Scientist: A histidine on a helix, in a site otherwise rich in aromatic loop residues, marks our target, a DUF4326 domain-containing protein. The binder is a nanobody.

The target is: MPERIQLRRTKGWRKPAGAIVVARPTKWGNPFTVAGAIEAEYENPQRACVNHFRAWLEGADAYDDSYEIRGPRGRVNSYNRRWILEDLDELRGHDLACWCPLDQPCHADVLLEFANRGPLATTADPTPHERSKSDAALLPGRSRHDLPG

The starting binder is: EVQLLESGGGEVQPGGSLRLSCAASGFTVSSYFMSWYRQAPGKQREWVSIIDIFGDTFYAESVKGRFTISRDNAKNTLYLQMSSLRAEDTAVYYCARLAYPVGGQSASGAHTYWGQGTLVTVKP

Here is the predicted structure of the unmutated complex.
């Protein structure tokens, strides 16, 4: 059964063969950053980011298809839900690696679920994913102070 | 087509209450980030409150504990319940539909829709 793996920087640690990195800046990265959720004052910023990522991949109209996120070295990377969904079969059956501790929510858990749902379509659609609520899915309403009006 | 129609404004004494309504058409209010803004005479428009697609609510510090944002999905309507009103709450209040502004995009982006506004006057 495919599992989430935590990436490590410790000497001697190596990613298991066949595991796929889904952290930013790969195309699988979560554009809904923890820093943004903290700025928006979510009570549980990490869960909020995962909730936004799930709703985004589910096609919620509140979100754009594409977001650009500036990395710490200044490089801008694009993240597009259509591209993720189109390529989702690449993840099927693979362990997925991200930096998040295994006892914390991670967008990799959403990708595991989506990539491995159901048999190949011959009879029935997969069961719809249950949407989880965070205790503070605050929109970056504080970032609304960046509004021109 | 997207339309937002505010109502419920009027004159009120200090300490009074009003409920603003925003009837939405062309979309489902629960599917979007819905918000209230206000603009006092001679001032810039400022954010008041927001409700996200998950139903969680957030408020500007100046209105916390006095204002409550809510929605009624059956009527496709957003509300702002205002209580303990003060003279500084006098403004035109606007309903808005927002996109999630990841990466610093502001609410004034291509996906922001505004109502016409409703005037709230709190007597001195």
């Amino acid at each position: 059964m495919p599992e989430r793996i935590q990436l490590r920087r410790t000497k001697g640690w190596r990613k298991p063969a066949g595991a796929i990195v889904v952290a930013r800046p790969t195309k699988w990265g979560n554009p809904f950053t923890v820093a943004g959720a903290i700025e928006a004052e979510y009570e549980n910023p990490q869960r909020a980011c995962v909730n936004h990522f799930r709703a985004w991949l589910e096609g919620a109209d509140a979100y754009d298809d594409s977001y650009e996120i500036r990395g710490p070295r200044g490089r801008v990377n694009s993240y597009n839900r259509r591209w993720i969904l189109e390529d989702l079969d690449e993840l099927r059956g693979h362990d997925l690696a991200c930096w998040c501790p295994l006892d914390q929510p991670c967008h990799a858990d959403v990708l595991l679920e989506f990539a491995n749902r159901g048999p190949l379509a011959t009879t029935a659609d997969p069961t719809p994913h249950e949407r989880s609520k965070s205790d503070a899915a605050l929109l970056p309403g504080r970032s609304r102070h960046d509004l021109p009006g | 087509e997207v339309q937002l129609l505010e109502s419920g404004g009027g004159e009120v004494q200090p300490g009074g209450s009003l409920r603003l309504s925003c009837a939405a058409s062309g979309f489902t209010v629960s599917s979007y980030f819905m918000s209230w803004y206000r603009q006092a005479p001679g001032k810039q428009r400022e954010w008041v409150s927001i409700i996200d697609i998950f139903g969680d609510t957030f408020y500007a510090e100046s209105v916390k504990g006095r204002f409550t944002i809510s929605r009624d999905n059956a009527k496709n309507t957003l509300y702002l319940q205002m209580s303990s009103l003060r003279a500084e709450d006098t403004a035109v209040y606007y309903c808005a539909r927002l996109a999630y502004p990841v990466g610093g995009q502001s609410a004034s982006g291509a996906h922001t829709y505004w109502g016409q506004g409703t005037l709230v006057t709190v007597k001195p």

Colleague: That is target His52. Numbering runs sequentially along each chain, without an antibody scheme. All structures and binding effects here are computed, not measured. Each trial is compared with the template, the best design so far.

Scientist: What does Y32D do in the binder's CDR1?

Colleague: The modelled interface deteriorates sharply. Binder Tyr32 rests against target Asp61 and Ala62, whereas the variant cannot be placed reliably. Losing the ring and bringing a negative charge near Asp61 may both hurt.

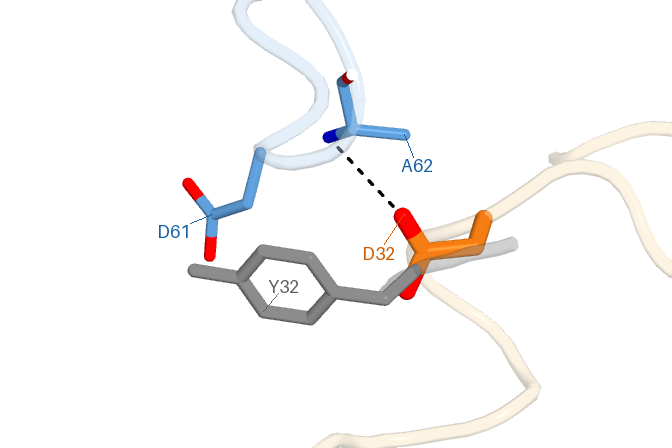
Y32D, with the old side chain gray, the new one orange, and target Asp61 and Ala62 blue. In every panel, a dashed line is a polar contact in that particular model; the description keeps to bonds found in a majority of the models.

Scientist: And Y100H, in CDR3?

Colleague: It is expected to reduce affinity. Binder Tyr100 contacts target Phe32, His52, Tyr63 and Leu139; histidine, in a shifted complex, meets Tyr67 instead. The smaller, more polar ring probably covers this aromatic patch less well.

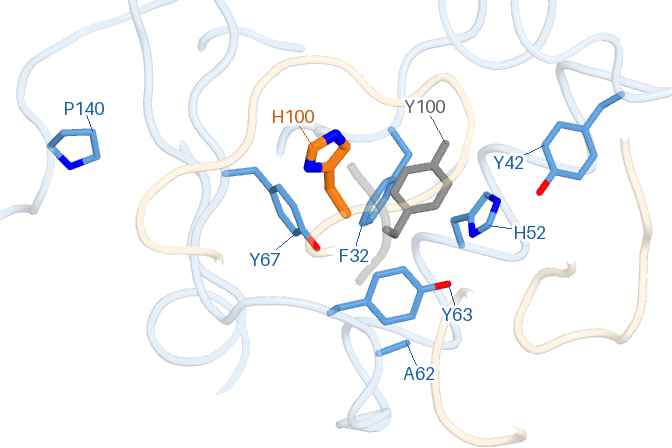
Y100H among target Phe32, His52, Tyr63 and Tyr67.

Scientist: What about I53M in CDR2 with V102M in CDR3?

Colleague: The calculation disfavors the pair. Binder residue 53 keeps target Tyr63, while residue 102 leaves target Pro31, Phe32 and Tyr67 for Ala37, Ala40 and Tyr42. The repositioned binder gains contacts, including a hydrogen bond from its Tyr32 to target Asp61, apparently without compensating. Neither mutation can be blamed alone.

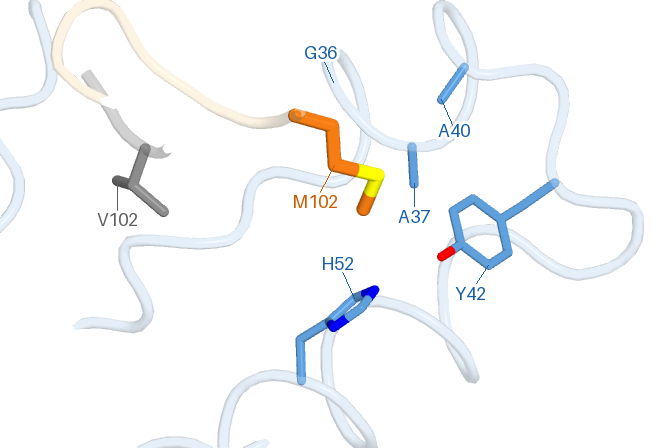
V102M near target Ala37, Ala40 and Tyr42, with the old binder overlaid on the new pose.

Scientist: How does F33W fare in CDR1?

Colleague: The modelled interface deteriorates. Tryptophan keeps phenylalanine's contacts with target His52, Ala62 and Tyr63 but loses Leu139, while binder Gln105 reaches target Glu68. The larger ring may nudge the binder into a poorer fit.

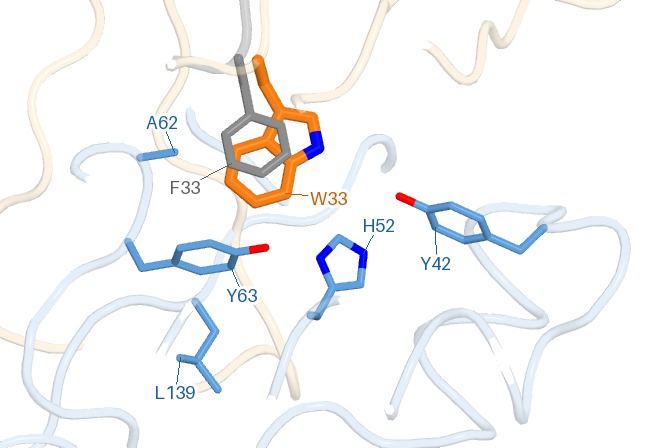
F33W beside target His52, Ala62, Tyr63 and Leu139.

Scientist: What happens with Y32V?

Colleague: It is disfavored by the calculation. The binder moves, and valine loses target Asp61 and only grazes Ala62. Like aspartate, it seems to lack tyrosine's reach.

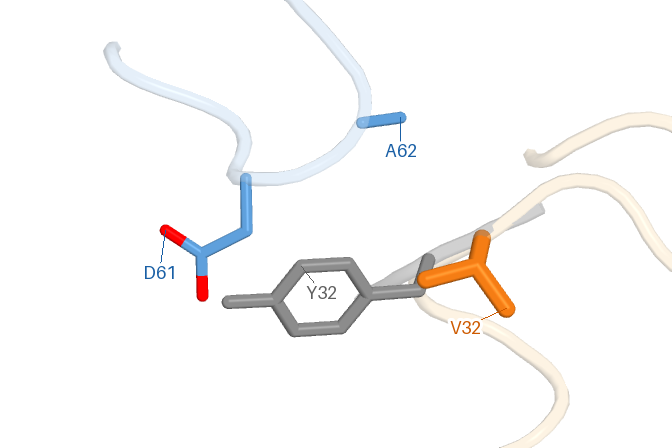
Y32V beside target Asp61 and Ala62.

Scientist: And F54S, in CDR2?

Colleague: It is expected to reduce affinity greatly. Binder Phe54 lies against Asn51, His52 and Ala55 on a target helix. Serine yields no dependable complex, presumably because it removes a broad nonpolar face.

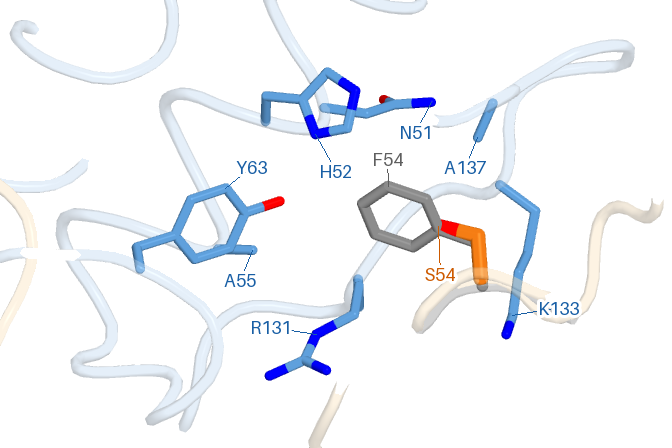
F54S overlaid on the earlier pose, near target Asn51, His52 and Ala55.

Scientist: What about F54W?

Colleague: The calculation strongly disfavors it. With tryptophan replacing the ring against that helix, the binder's placement becomes uncertain. Being aromatic is apparently not enough; size and shape may matter too.

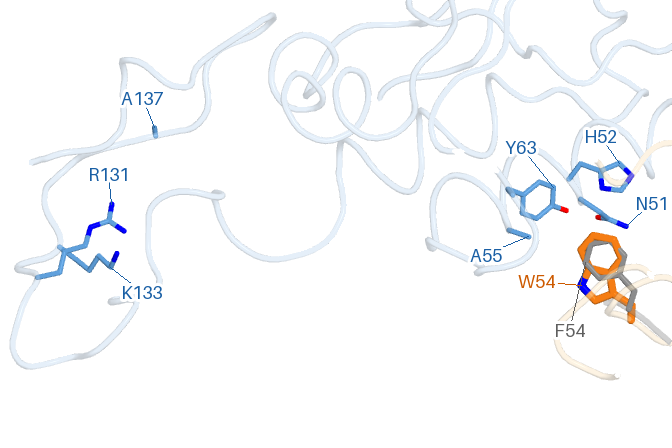
F54W with target Asn51, His52 and Ala55.

Scientist: What does V102S do in CDR3?

Colleague: The modelled interface improves, and this becomes the template. The binder shifts, and serine gives up valine's packing against target Pro31, Phe32 and Tyr67 without finding a lasting partner. Those contacts do not explain the gain.

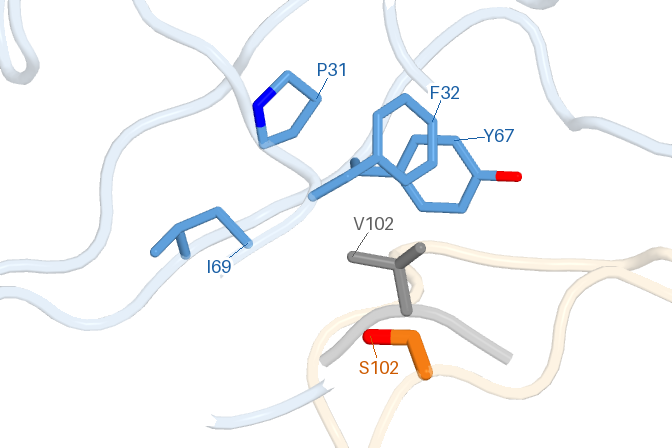
V102S near target Pro31, Phe32, Tyr67 and Ile69.

Scientist: How about Y100L on that template?

Colleague: The modelled interface deteriorates severely. Binder Tyr100 here nestles among target Phe32, His52, Tyr63 and Tyr67, with a hydrogen bond between its backbone and that of target Ala62. Leucine leaves the docking unresolved, suggesting that hydrophobicity cannot replace the large, flat ring.

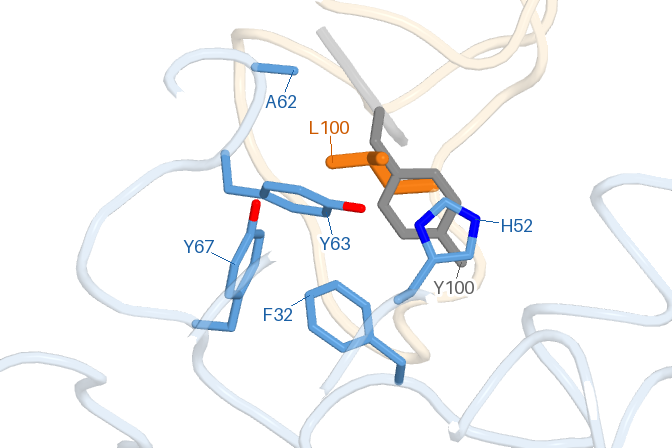
Y100L among target Phe32, His52, Ala62, Tyr63 and Tyr67.

Scientist: And F58G in CDR2 with A107I in CDR3?

Colleague: Together they are expected to reduce affinity substantially. The binder moves, and glycine loses Phe58's contacts with target Glu41 and Tyr42. Binder residue 107 has no persistent contact either way. The missing ring is the likelier cause, though the trial does not isolate it.

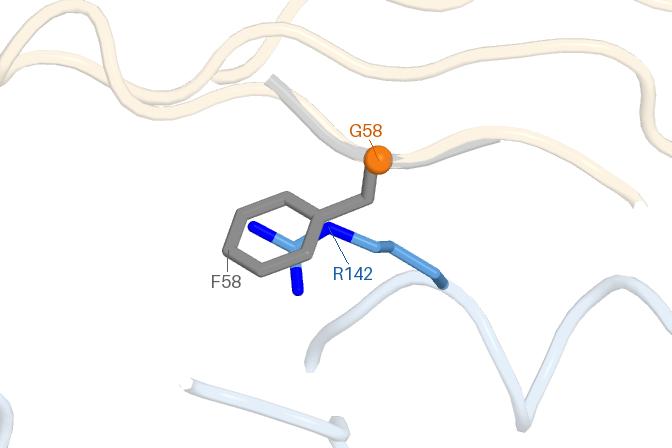
F58G with target Arg142, the old binder overlaid on the new pose.

Scientist: What comes of F54Q?

Colleague: It is heavily disfavored by the calculation, which finds no trustworthy arrangement. Flexible, polar glutamine probably cannot reproduce phenylalanine's fit against target Asn51, His52 and Ala55.

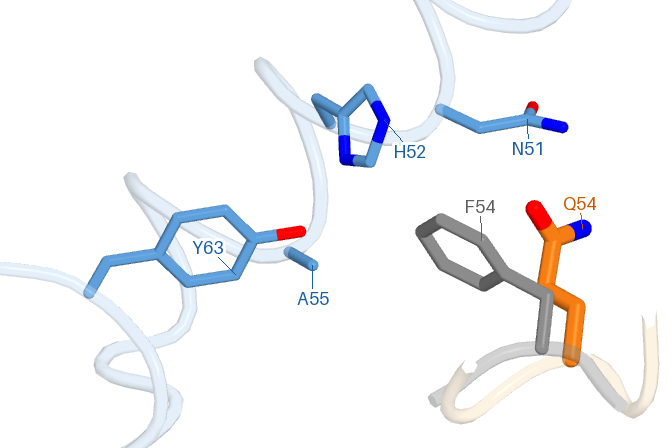
F54Q overlaid on the earlier pose, near target Asn51, His52 and Ala55.

Scientist: And D56N, also in CDR2?

Colleague: It is expected to enhance affinity and joins the template. Both side chains lean on target Tyr42, although the binder resettles. Removing a negative charge near a loop carrying target Glu41 may help.

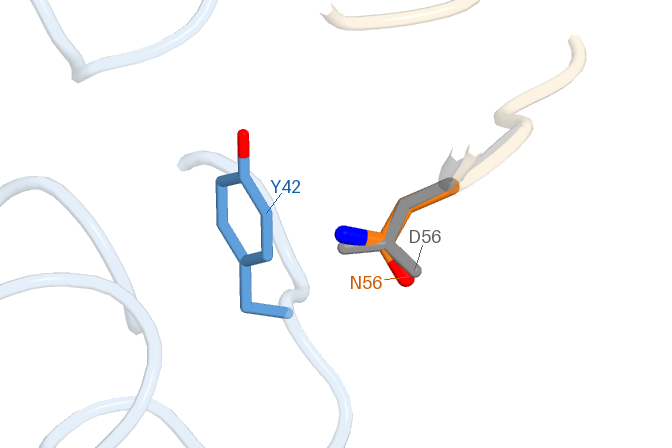
D56N beside target Tyr42, with the old binder overlaid on the new pose.

Scientist: What if S102V puts valine back?

Colleague: The modelled interface deteriorates. Serine now skims target Pro31, Phe32, Tyr67 and Ile69, whereas valine presses against Phe32 and Tyr67 and the binder shifts. A small polar residue may let CDR3 settle better overall, despite looser local packing.

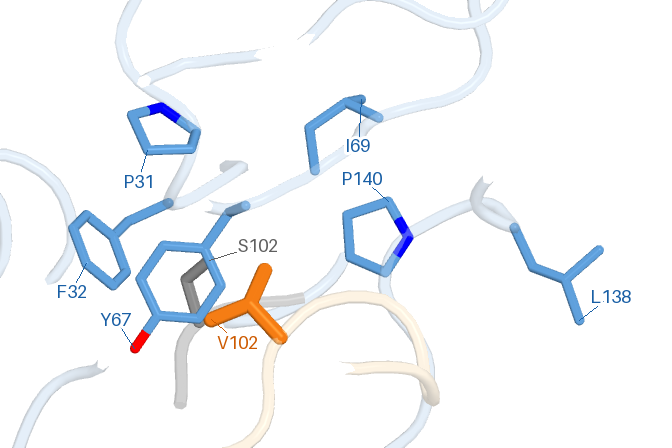
S102V near target Pro31, Phe32, Tyr67 and Ile69.

Scientist: How do F33T in CDR1 and Q105I in CDR3 fare?

Colleague: The calculation strongly disfavors them and gives no reliable complex. In the template, Phe33 contacts target His52, Ala62 and Tyr63, while Gln105 merely brushes target Glu68. Losing the ring plausibly matters more, but the effects are not separated.

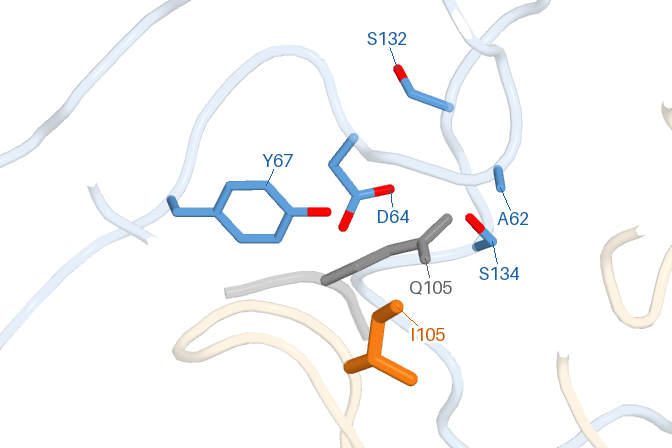
Q105I with target Ala62, Asp64 and Tyr67.

Scientist: What about P101S in CDR3?

Colleague: It is favored by the calculation and carried forward. Proline has no stable target contact; serine lightly touches target Tyr67 as the binder adjusts. Freeing the backbone from proline's ring may matter more than that touch.

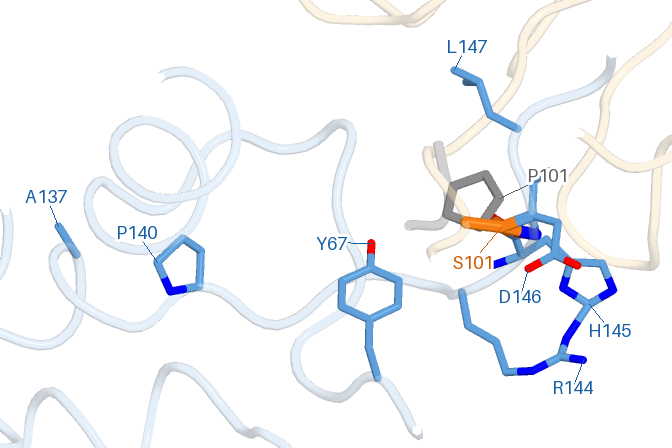
P101S with target Tyr67, Pro140 and Asp146.

Scientist: And F54M with F58Y, both in CDR2?

Colleague: The modelled interface deteriorates drastically, leaving no credible placement. The template's Phe54 covers target Asn51, His52 and Ala55, and its Phe58 meets target Glu41 and Tyr42. Earlier trials cast suspicion on replacing Phe54, but the added hydroxyl could contribute.

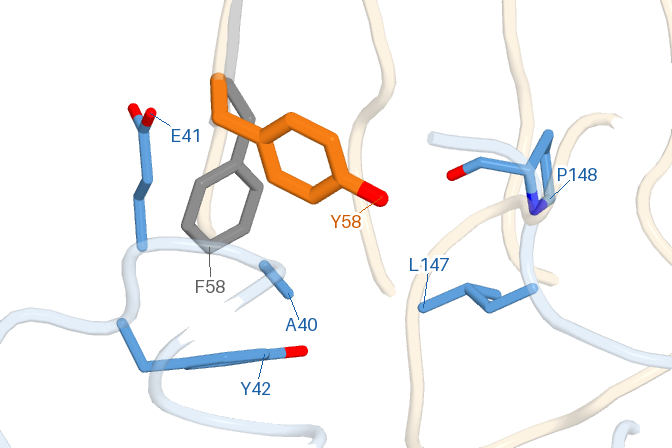
F58Y overlaid on the earlier pose, near target Ala40, Glu41 and Tyr42.

Scientist: What do Q105F and S106T do in CDR3?

Colleague: They are expected to enhance affinity, and both enter the template. Binder Phe105 keeps glutamine's contact with target Ala40 and adds Tyr42, while Thr106 loses serine's faint touch on target Asp146.

The interface also rearranges. Binder Tyr100 gains target Tyr42 but loses Tyr63 and the backbone bond to Ala62. Binder Ser101 settles against target Tyr67, binder Ser102 gains a backbone hydrogen bond to target Thr33, and binder Lys64 loses its salt bridge to target Glu41. Aromatic packing around Tyr42 may outweigh the losses, though neither mutation earns sole credit.

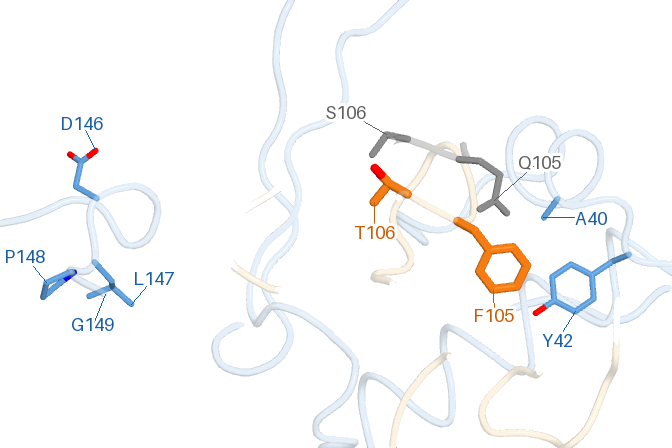
Q105F and S106T with target Ala40, Tyr42 and Asp146.

Scientist: And F33D in CDR1 with S102M in CDR3?

Colleague: The pair is strongly disfavored by the calculation, and no convincing complex emerges. Aspartate puts a charge where a ring meets target His52, Ala62 and Tyr63, and methionine might disturb the backbone bond to target Thr33. Either could be responsible.

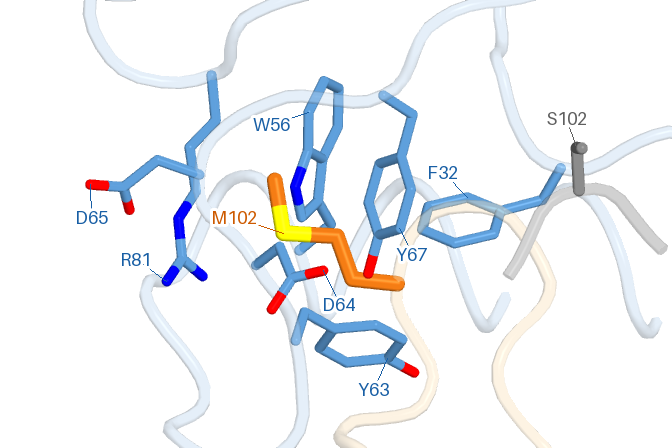
S102M overlaid on the earlier pose, with target Phe32, Tyr63 and Tyr67.

Scientist: Which design ranks highest overall?

Colleague: The one carrying D56N, P101S, V102S, Q105F and S106T. Its interface is confidently predicted, and the calculation favors it greatly over the start.

Its sequence is: EVQLLESGGGEVQPGGSLRLSCAASGFTVSSYFMSWYRQAPGKQREWVSIIDIFGNTFYAESVKGRFTISRDNAKNTLYLQMSSLRAEDTAVYYCARLAYSSGGFTASGAHTYWGQGTLVTVKP

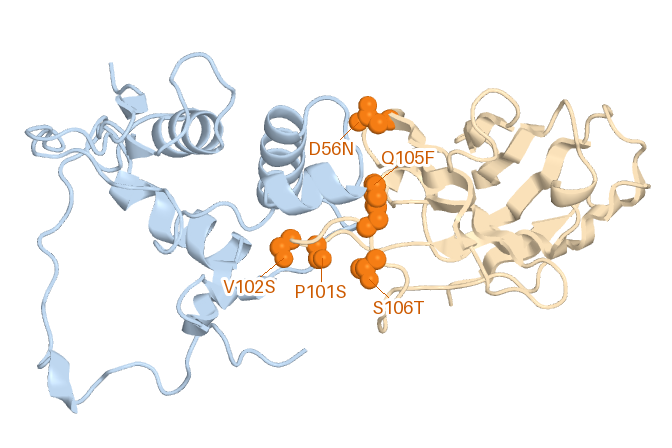
The whole final complex, with the target pale blue, the binder pale orange and side chains differing from the start as orange spheres.

Scientist: So what does this target want from a binder?

Colleague: The predictions favor aromatic rings of the right size. Around target His52, they favor binder Phe33, Phe54 and Tyr100, with binder Tyr32 covering target Asp61 and Ala62. Around target Tyr42, the favored design combines Phe58, Phe105, a neutral Asn56 and a hydrogen bond from its Asp52. Binder Ile53 also contacts target Tyr63, and binder His111 hydrogen-bonds to target Asp64.

At binder positions 101 and 102, the predictions prefer small, polar serines. They argue against replacing Phe54, enlarging Phe33 to tryptophan, trading the contact rings for small, aliphatic or charged side chains, or adding hydrophobic bulk at 102.